# Editing a minibinder against a bacterial PD(D/E)XK endonuclease domain-containing protein

The target is a bacterial PD(D/E)XK endonuclease domain-containing protein.

Target sequence: MLTTETNNRSVSAATGEYLVLGELLKRNVEAYLAHGETQKGWDVVVIDSSGAKRVQVKTIDWPRQLAVNGTLTEGFDYLVVVLLDRENPRSRFFIFSCDELGSFLSAPNESRAGGKRTLTMSRKSMSGHLSVYEDNWKAILQKPPVPPK

Starting minibinder: SEAEEARIRFRLALVDEIEDAREELDEAAERGEITERQYRDLRDRLQNLQVQVVDNGFDDPDDEGLRERIRRLRRLLRRIRRWIQRLARRAQ

Backbone model:
């Protein structure tokens, strides 16, 4: 039988992106899925009076998966980590600005292209030092990015 | 399956134990009970363990080697925690 495992990963990633879009639209935020062949590092764009904000979405099948991996230090303005809980109808969302992530990331794996890092989503971290980021949608809503460089 | 769910719970508990060990290490360092070199070495060991436990390769429930790897990592973690505790006690 072909591709069930591959389809599950693609469906999970798509599920997370749509969930994030839904949460933003519910809050009356103009947002769209960002799909361009030259666009890497973000999945949702938020548009407000100050311009465009780049949102990267990382989805994990928690607790079967306990972490997200990636460069995680550039290419987006915000990261939203979506925890899908297959035994619970409620998904969880943790929202980080890009510059807040460094203290939570593992050291980069320099033997891999781009120096991949790991953000761990344990019970202890989510109830502790990451708890302030849960449902922190206002971080995306408050600060307009100023694009000039 | 019940076996898969037990392994997931075991991995979750192991990650929490690693974070507890990290707190113990940080507290010992704050109290001056370990050297800066000891702190960095033990921190790196705990971080490496944590990355190994959360690696996506642990998602394969049919791998008998996976269960053995988890058991070995837990034994290693327990040794590291005892070492931290011994260092902290000797500093007093």
């Amino acid at each position: 039988m072909l591709t069930t495992e591959t389809n599950n990963r693609s469906v999970s990633a798509a599920t997370g992106e749509y969930l994030v879009l839904g949460e933003l639209l519910k809050r009356n935020v103009e947002a769209y899925l960002a799909h361009g062949e030259t666009q890497k590092g973000w999945d949702v764009v938020v548009i407000d009076s100050s311009g465009a904000k780049r949102v990267q979405v990382k989805t994990i099948d928690w607790p079967r998966q306990l972490a997200v991996n990636g460069t995680l230090t550039e290419g987006f303005d915000y990261l939203v980590v979506v925890l899908l809980d297959r035994e619970n109808p409620r998904s969880r969302f943790f929202i980080f600005s890009c510059d807040e992530l460094g203290s939570f990331l593992s050291a980069p794996n320099e033997s891999r292209a781009g120096g991949k890092r790991t953000l761990t989503m344990s019970r202890k971290s989510m109830s502790g030092h990451l708890s302030v980021y849960e449902d922190n949608w206002k971080a995306i809503l408050q600060k307009p990015p100023v694009p000039p460089k | 399956s019940e076996a898969e769910e037990a392994r997931i719970r075991f991995r979750l508990a192991l990650v929490d134990e690693i974070e507890d060990a990290r707190e113990e290490l940080d507290e010992a360092a704050e109290r001056g009970e370990i050297t800066e070199r000891q702190y960095r070495d033990l921190r790196d060991r705990l971080q490496n363990l944590q990355v190994q436990v959360v690696d996506n390769g642990f998602d394969d429930p049919d791998d008998e080697g996976l269960r053995e790897r988890i058991r070995r990592l837990r034994r290693l973690l327990r040794r590291i925690r005892r070492w931290i505790q011994r260092l902290a006690r000797r500093a007093q």

All structures and binding outcomes here are computed predictions, with no affinity measurements behind them.

## 1. E5D/L12F

E5D/L12F is predicted to bind more weakly than the starting design, which remains the working design. Leu12, on the binder's first helix, nestles against the target's Trp62, Pro63, Leu66 and Arg123. Phenylalanine keeps these neighbors and adds Ser122, but the binder's Gln47 loses its hydrogen bond to the backbone of target Ala107. Position 5 makes no lasting contact either way, so the larger ring may be nudging the binder out of register.

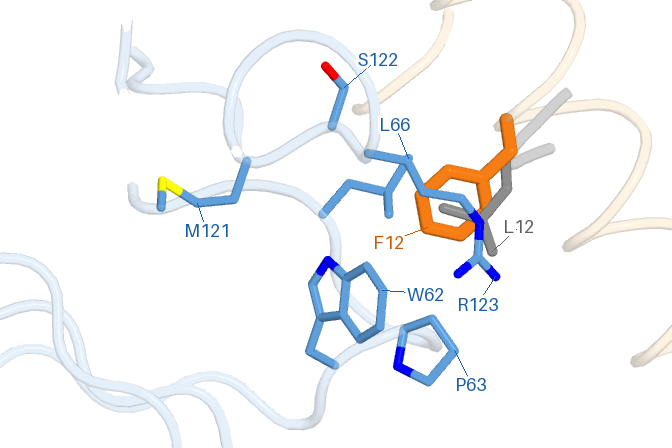
L12F beside target Trp62, Pro63, Leu66, Ser122 and Arg123, with the old side chain in gray, the new in orange and target residues in blue. The close-ups each come from a single predicted structure, whose polar contacts are dashed; the text counts only contacts that most of the models share.

## 2. R11L/E23K

R11L/E23K ranks lower. On the first helix, Arg11 donates a hydrogen bond to the backbone of target Arg64; leucine cannot, and only grazes target Leu66. Further along, Glu23 forms a salt bridge with target Lys124, whereas lysine brings a like charge and makes no stable contact. Either loss could outweigh the new packing between binder Asp16 and that target lysine.

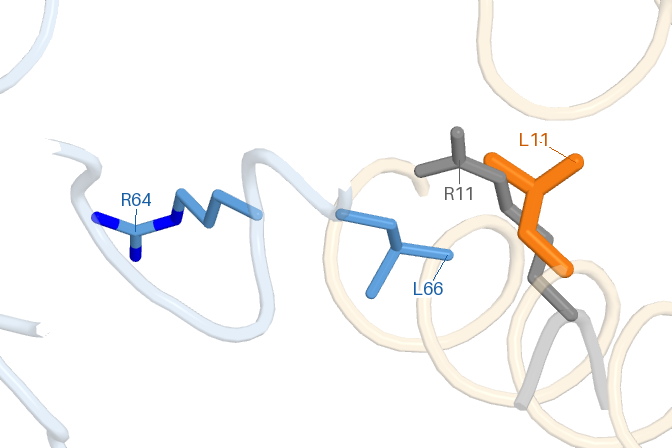
R11L with target Arg64 and Leu66.

## 3. E5Y/D59Q

E5Y/D59Q is predicted to impair binding severely. Neither Glu5 on the binder's first helix nor Asp59 in a binder loop has a persistent target contact, yet the variant cannot be placed reliably on the target. The contacts do not explain this result.

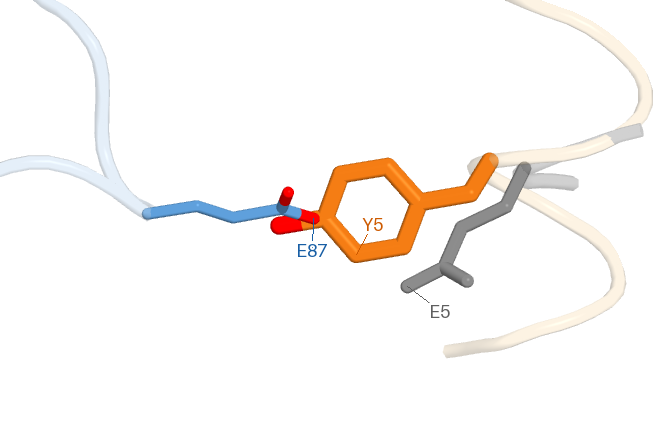
E5Y near target Glu87, with the variant overlaid on the earlier design's pose.

## 4. R11L/E19D

R11L/E19D ranks far lower, and its binding mode is uncertain. Besides giving up the Arg11 hydrogen bond, it shortens Glu19, a first-helix residue that lies against target Lys124 and hydrogen-bonds to Ser122 and the Ser125 backbone. Aspartate keeps the charge but may fall short of those partners. R11L fared less badly alongside E23K, which casts suspicion on E19D without isolating it.

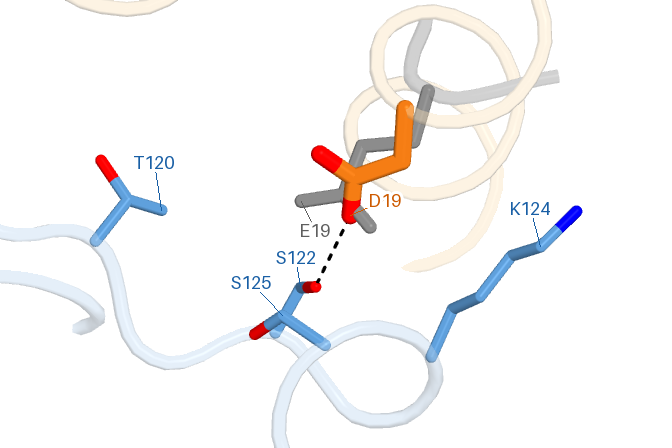
E19D with target Thr120, Ser122, Lys124 and Ser125.

## 5. E4G/L12R/E19L

E4G/L12R/E19L is computed to be strongly unfavorable. No dependable complex emerges, but the chemistry suggests problems along the first helix. Glycine removes Glu4's salt bridge to target Arg64, and leucine cannot make Glu19's hydrogen bonds. Arginine at position 12 would bring a charge to a largely hydrophobic patch, next to the target's own Arg123. Their separate costs are unknown.

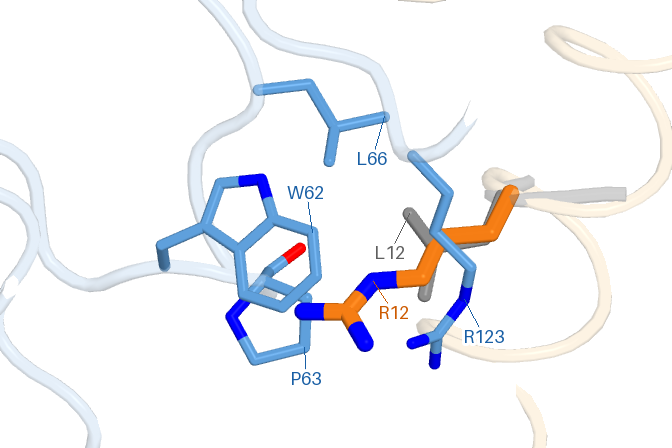
L12R among target Trp62, Pro63, Leu66 and Arg123, with the variant superimposed on the earlier design's pose.

## 6. D16G/Q47L

D16G/Q47L is predicted to weaken binding. Asp16, on the first helix, hydrogen-bonds to the backbone of target Lys124. Gln47, on the second, rests against target Ser106 and hydrogen-bonds to the Ala107 backbone. Neither replacement holds a contact. Exposed loop backbone offers polar groups that these new residues have no side-chain means of pairing with, which probably accounts for the decline.

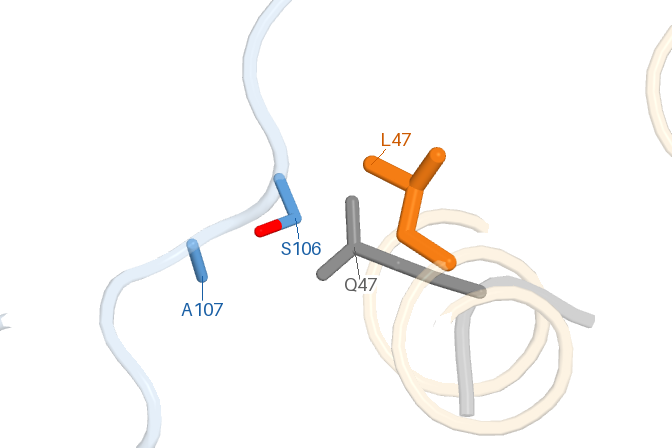
Q47L with target Ser106 and Ala107.

## 7. V54A/D59N

V54A/D59N ranks about level with the working design and is not kept. Val54, on the second helix, sits against target Leu66 and Ala67, while alanine leans on Thr120 instead. Asn59 gains a hydrogen bond to the target's Arg64 backbone, and binder Arg11 settles against target Leu66. Meanwhile, binder Glu19 and Gln50 lose their hydrogen bonds to target Ser122 and Thr120, respectively. Gains and losses appear to cancel.

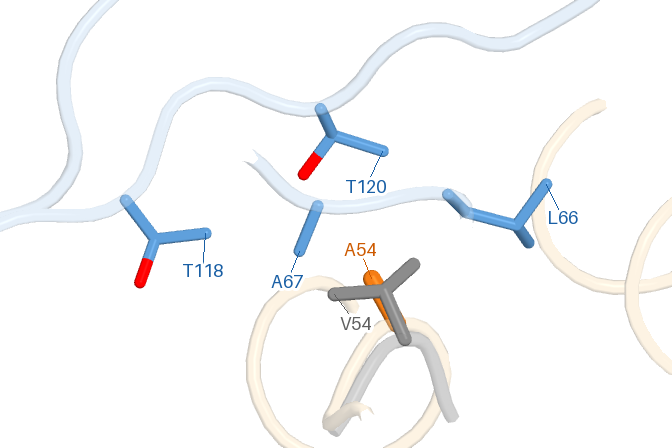
V54A with target Leu66, Ala67, Thr118 and Thr120.

## 8. E30R/N56D

E30R/N56D is predicted to bind more tightly and becomes the working design. Position 30, on the first helix, has no regular target contact before or after. In the binder loop, Asn56 brushes target Gln65 and Asn69; aspartate does the same and also comes just within reach of Arg112. Attraction to that arginine is a plausible benefit, though the contact is faint and E30R may contribute indirectly.

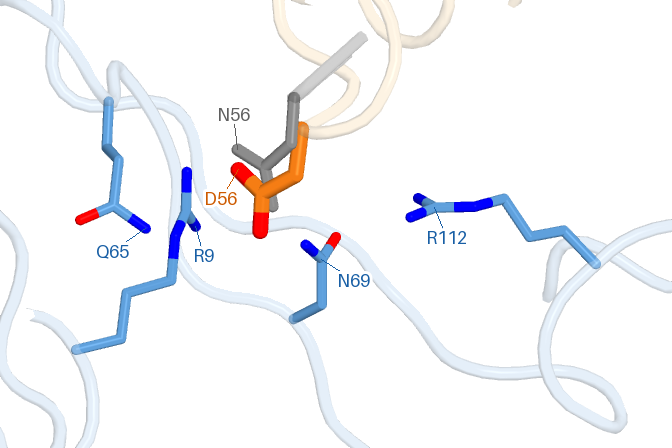
N56D with target Arg9, Gln65, Asn69 and Arg112.

## 9. Q47H/V54N

Q47H/V54N ranks far below the new working design, with no trustworthy docked structure. Both edits are on the second helix. Histidine's rigid ring may be unable to reproduce Gln47's hydrogen bond to the target's Ala107 backbone. Asparagine puts a polar amide where Val54 meets the nonpolar target residues Leu66 and Ala67, and it is also a poor helix former.

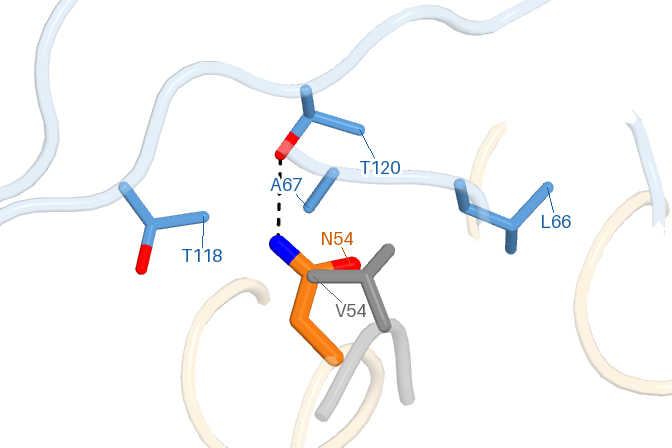
V54N with target Leu66, Ala67, Thr118 and Thr120.

## 10. E23D/V51N

E23D/V51N leaves predicted binding essentially unchanged, so the working design stands. Despite its shorter reach, Asp23 preserves the salt bridge to target Lys124. Asn51, on the second helix, skims target Ser106, Asn109 and Thr118 just as valine does, suggesting a tolerant peripheral site. Binder Gln47 loses its hydrogen bond to target Ala107 at no evident net cost, so that bond is not indispensable.

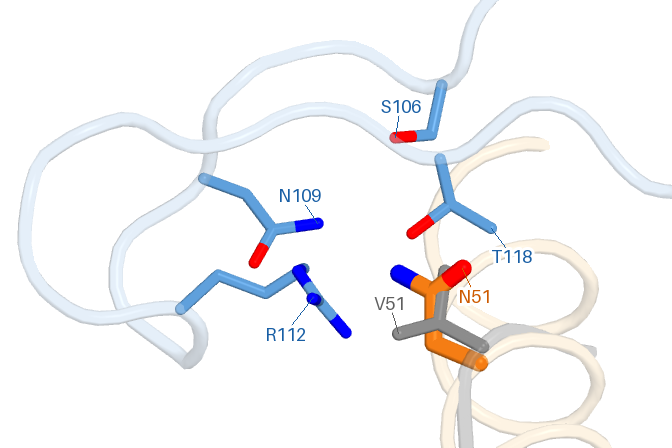
V51N with target Ser106, Asn109, Arg112 and Thr118.

## 11. Q47Y/V54M

Q47Y/V54M is predicted to bind much more weakly, and its position on the target is unresolved. Tyrosine puts a bulky ring where Gln47 approaches the target's Ser106 and Ala107. Methionine keeps position 54 hydrophobic but extends further than valine toward target Leu66 and Ala67. Crowding at either site could push the second helix away.

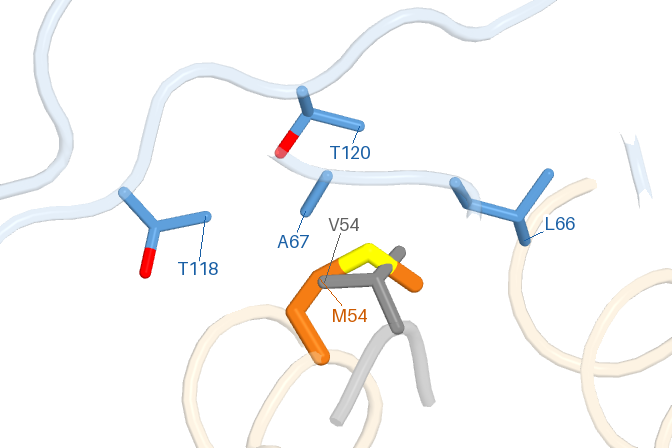
V54M with target Leu66, Ala67, Thr118 and Thr120.

## 12. I8T/E19R

I8T/E19R is computed to be highly unfavorable and yields no convincing binding mode. In the working design, Ile8 on the first helix covers target Pro63, and Glu19 lies along target Lys124. Threonine offers the proline less hydrocarbon surface, while arginine would set a positive charge beside the lysine. Both are plausible liabilities.

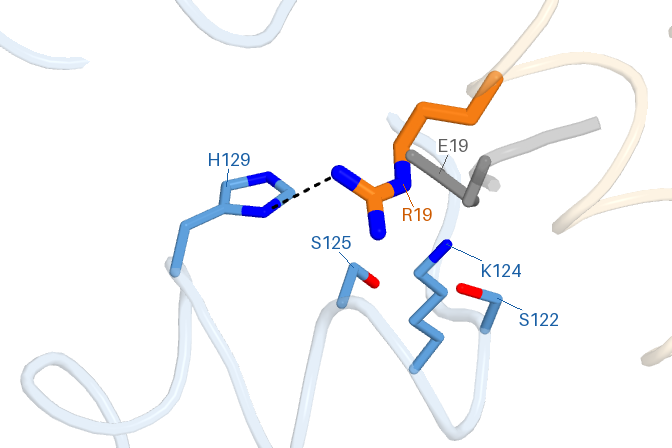
E19R with target Ser122, Lys124, Ser125 and His129.

## 13. D20E/V54A

With D20E/V54A, predicted binding is about the same, and the edits are set aside. On the first helix, Glu20 still touches target Lys124 but lacks Asp20's salt bridge. Ala54 only grazes target Leu66, Ala67 and Thr120. Binder Leu12 loses contact with target Leu66, and Gln50 its hydrogen bond to target Thr120. Possibly in compensation, binder Asp16 bonds to the target's Arg123 backbone, Glu19 bonds to target His129, and Glu23 rests against target Lys124.

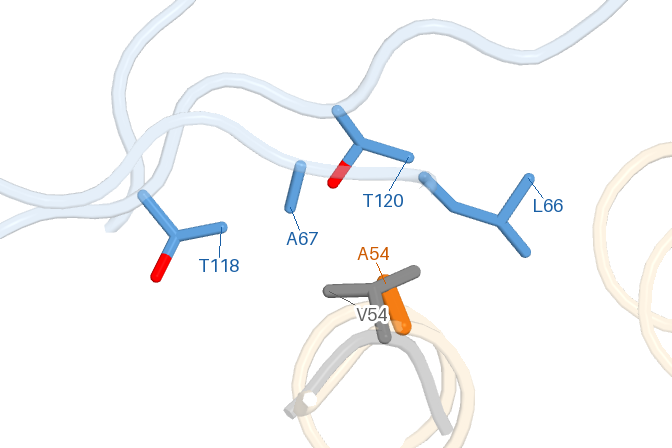
V54A with target Leu66, Ala67, Thr118 and Thr120.

## 14. V15L/N48D/D59N

V15L/N48D/D59N is predicted to strengthen binding, and all three edits are carried forward. Val15, on the first helix, meets only target Ser122, whereas the longer leucine also reaches Leu66 and Thr120. Position 48, on the second helix, stays out of regular contact, and Asn59 just brushes target Arg64. Better filling of the space around position 15 is the likeliest explanation, though no variant isolates it. The gain comes even though binder Arg11 loses its backbone hydrogen bond to target Arg64, and Glu23 its salt bridge to target Lys124.

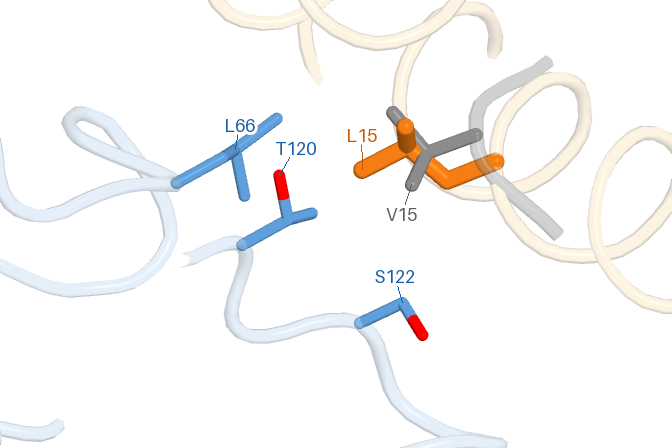
V15L with target Leu66, Thr120 and Ser122.

## 15. D16E/Q47I

D16E/Q47I ranks much lower than the updated working design. Asp16 lies against target Lys124 and hydrogen-bonds to its backbone, but the longer glutamate only skims Arg123 and Lys124. Ile47 keeps contact with target Ser106 yet cannot replace glutamine's bond to the Ala107 backbone, and binder Gln50 no longer rests on target Thr120. Both helices seem to loosen together. At position 16, keeping the charge does not preserve the contact.

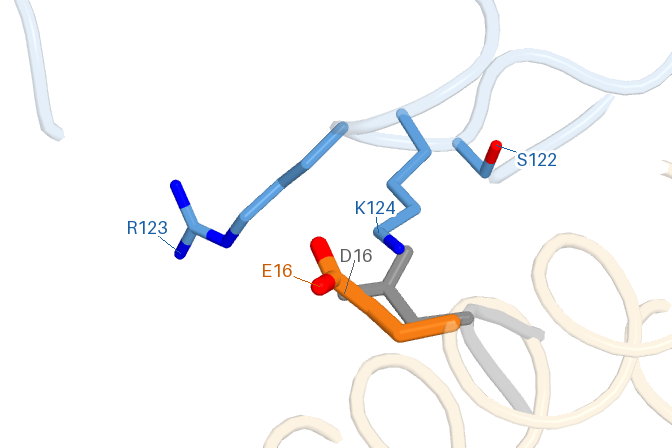
D16E with target Ser122, Arg123 and Lys124.

## 16. E4K/R11I

E4K/R11I is predicted to weaken binding sharply, leaving the pose in doubt. Lysine replaces Glu4's salt bridge to target Arg64 with potential repulsion. Arg11 now lies against target Leu66, presumably through its long aliphatic stem, and the shorter, branched isoleucine may not reproduce that fit. Either edit could unseat this end of the first helix.

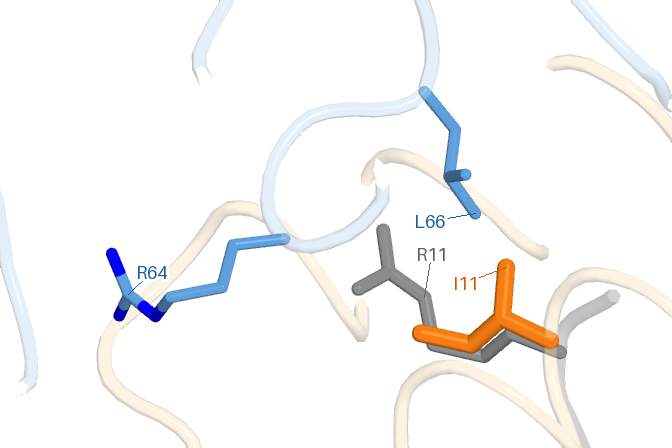
R11I with target Arg64 and Leu66, the variant overlaid on the earlier design's pose.

## 17. V54A/F58L

V54A/F58L is predicted to improve binding and becomes the working design. Val54's close contact with target Leu66, Ala67 and Thr120 gives way to a light touch from alanine, and binder Gln50 loses its hydrogen bond to target Thr120. Position 58, in the binder loop, has no lasting target contact as either residue. These contacts do not explain the gain. V54A was neutral in its earlier pairings, so the benefit could come from F58L, the combination, or the new background with Leu15.

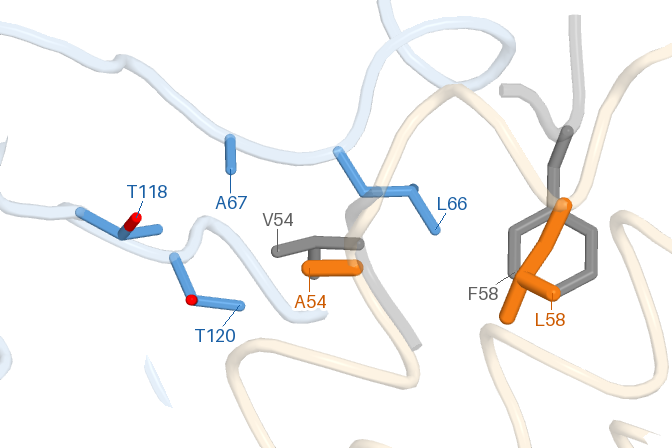
V54A/F58L with target Leu66, Ala67, Thr118 and Thr120.

## The final design and what the target favors

The best design overall carries V15L/E30R/N48D/V54A/N56D/F58L/D59N. It ranks far above the start, and its interface is predicted with confidence.

Final sequence: SEAEEARIRFRLALLDEIEDAREELDEAARRGEITERQYRDLRDRLQDLQVQVADDGLNDPDDEGLRERIRRLRRLLRRIRRWIQRLARRAQ

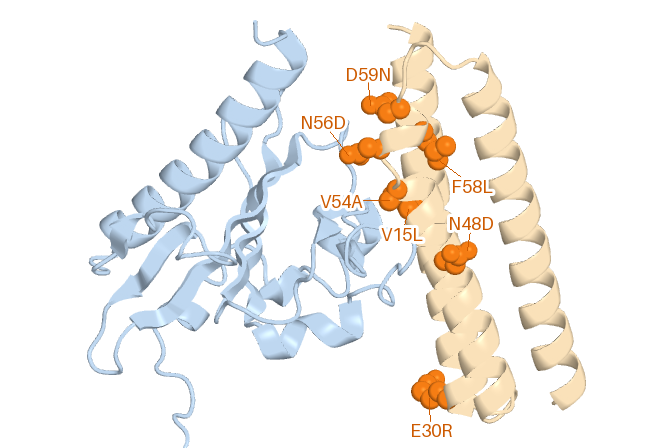
The whole final complex, with the target in pale blue, the binder in pale orange and side chains that differ from the start as orange spheres.

The predictions favor an aliphatic stripe along the binder's first helix. Ile8 covers target Pro63 and Arg64, Leu12 fits against Trp62, Pro63, Leu66 and Arg123, and Leu15 spans Leu66, Thr120 and Ser122. The binder's Arg11 adds further contact with target Leu66. Beyond this stripe, binder Asp16, Glu19 and Asp20 surround target Lys124, with Asp16 bonding to its backbone and Asp20 pairing with its charge. Length appears to matter at positions 16 and 19, while acidic swaps at 20 and 23 appear tolerated.

On the second helix, the predictions favor glutamine at 47, where it finally hydrogen-bonds to the backbones of target Leu105 and Ala107, with binder Gln50 resting on target Thr120. Position 54 suits a small nonpolar residue, alanine or valine. In the binder loop, Asp56 near target Arg112 may help.

Since every variant combines edits, the cautions are inferences. The predictions argue against positive charges facing target Arg64 or Lys124, polar or aromatic replacements in the aliphatic stripe, branched hydrophobics at 11, any of the tested replacements at 47, and larger or polar residues at 54. They also favor care at positions with little target contact, since edits there feature in both gains and severe losses.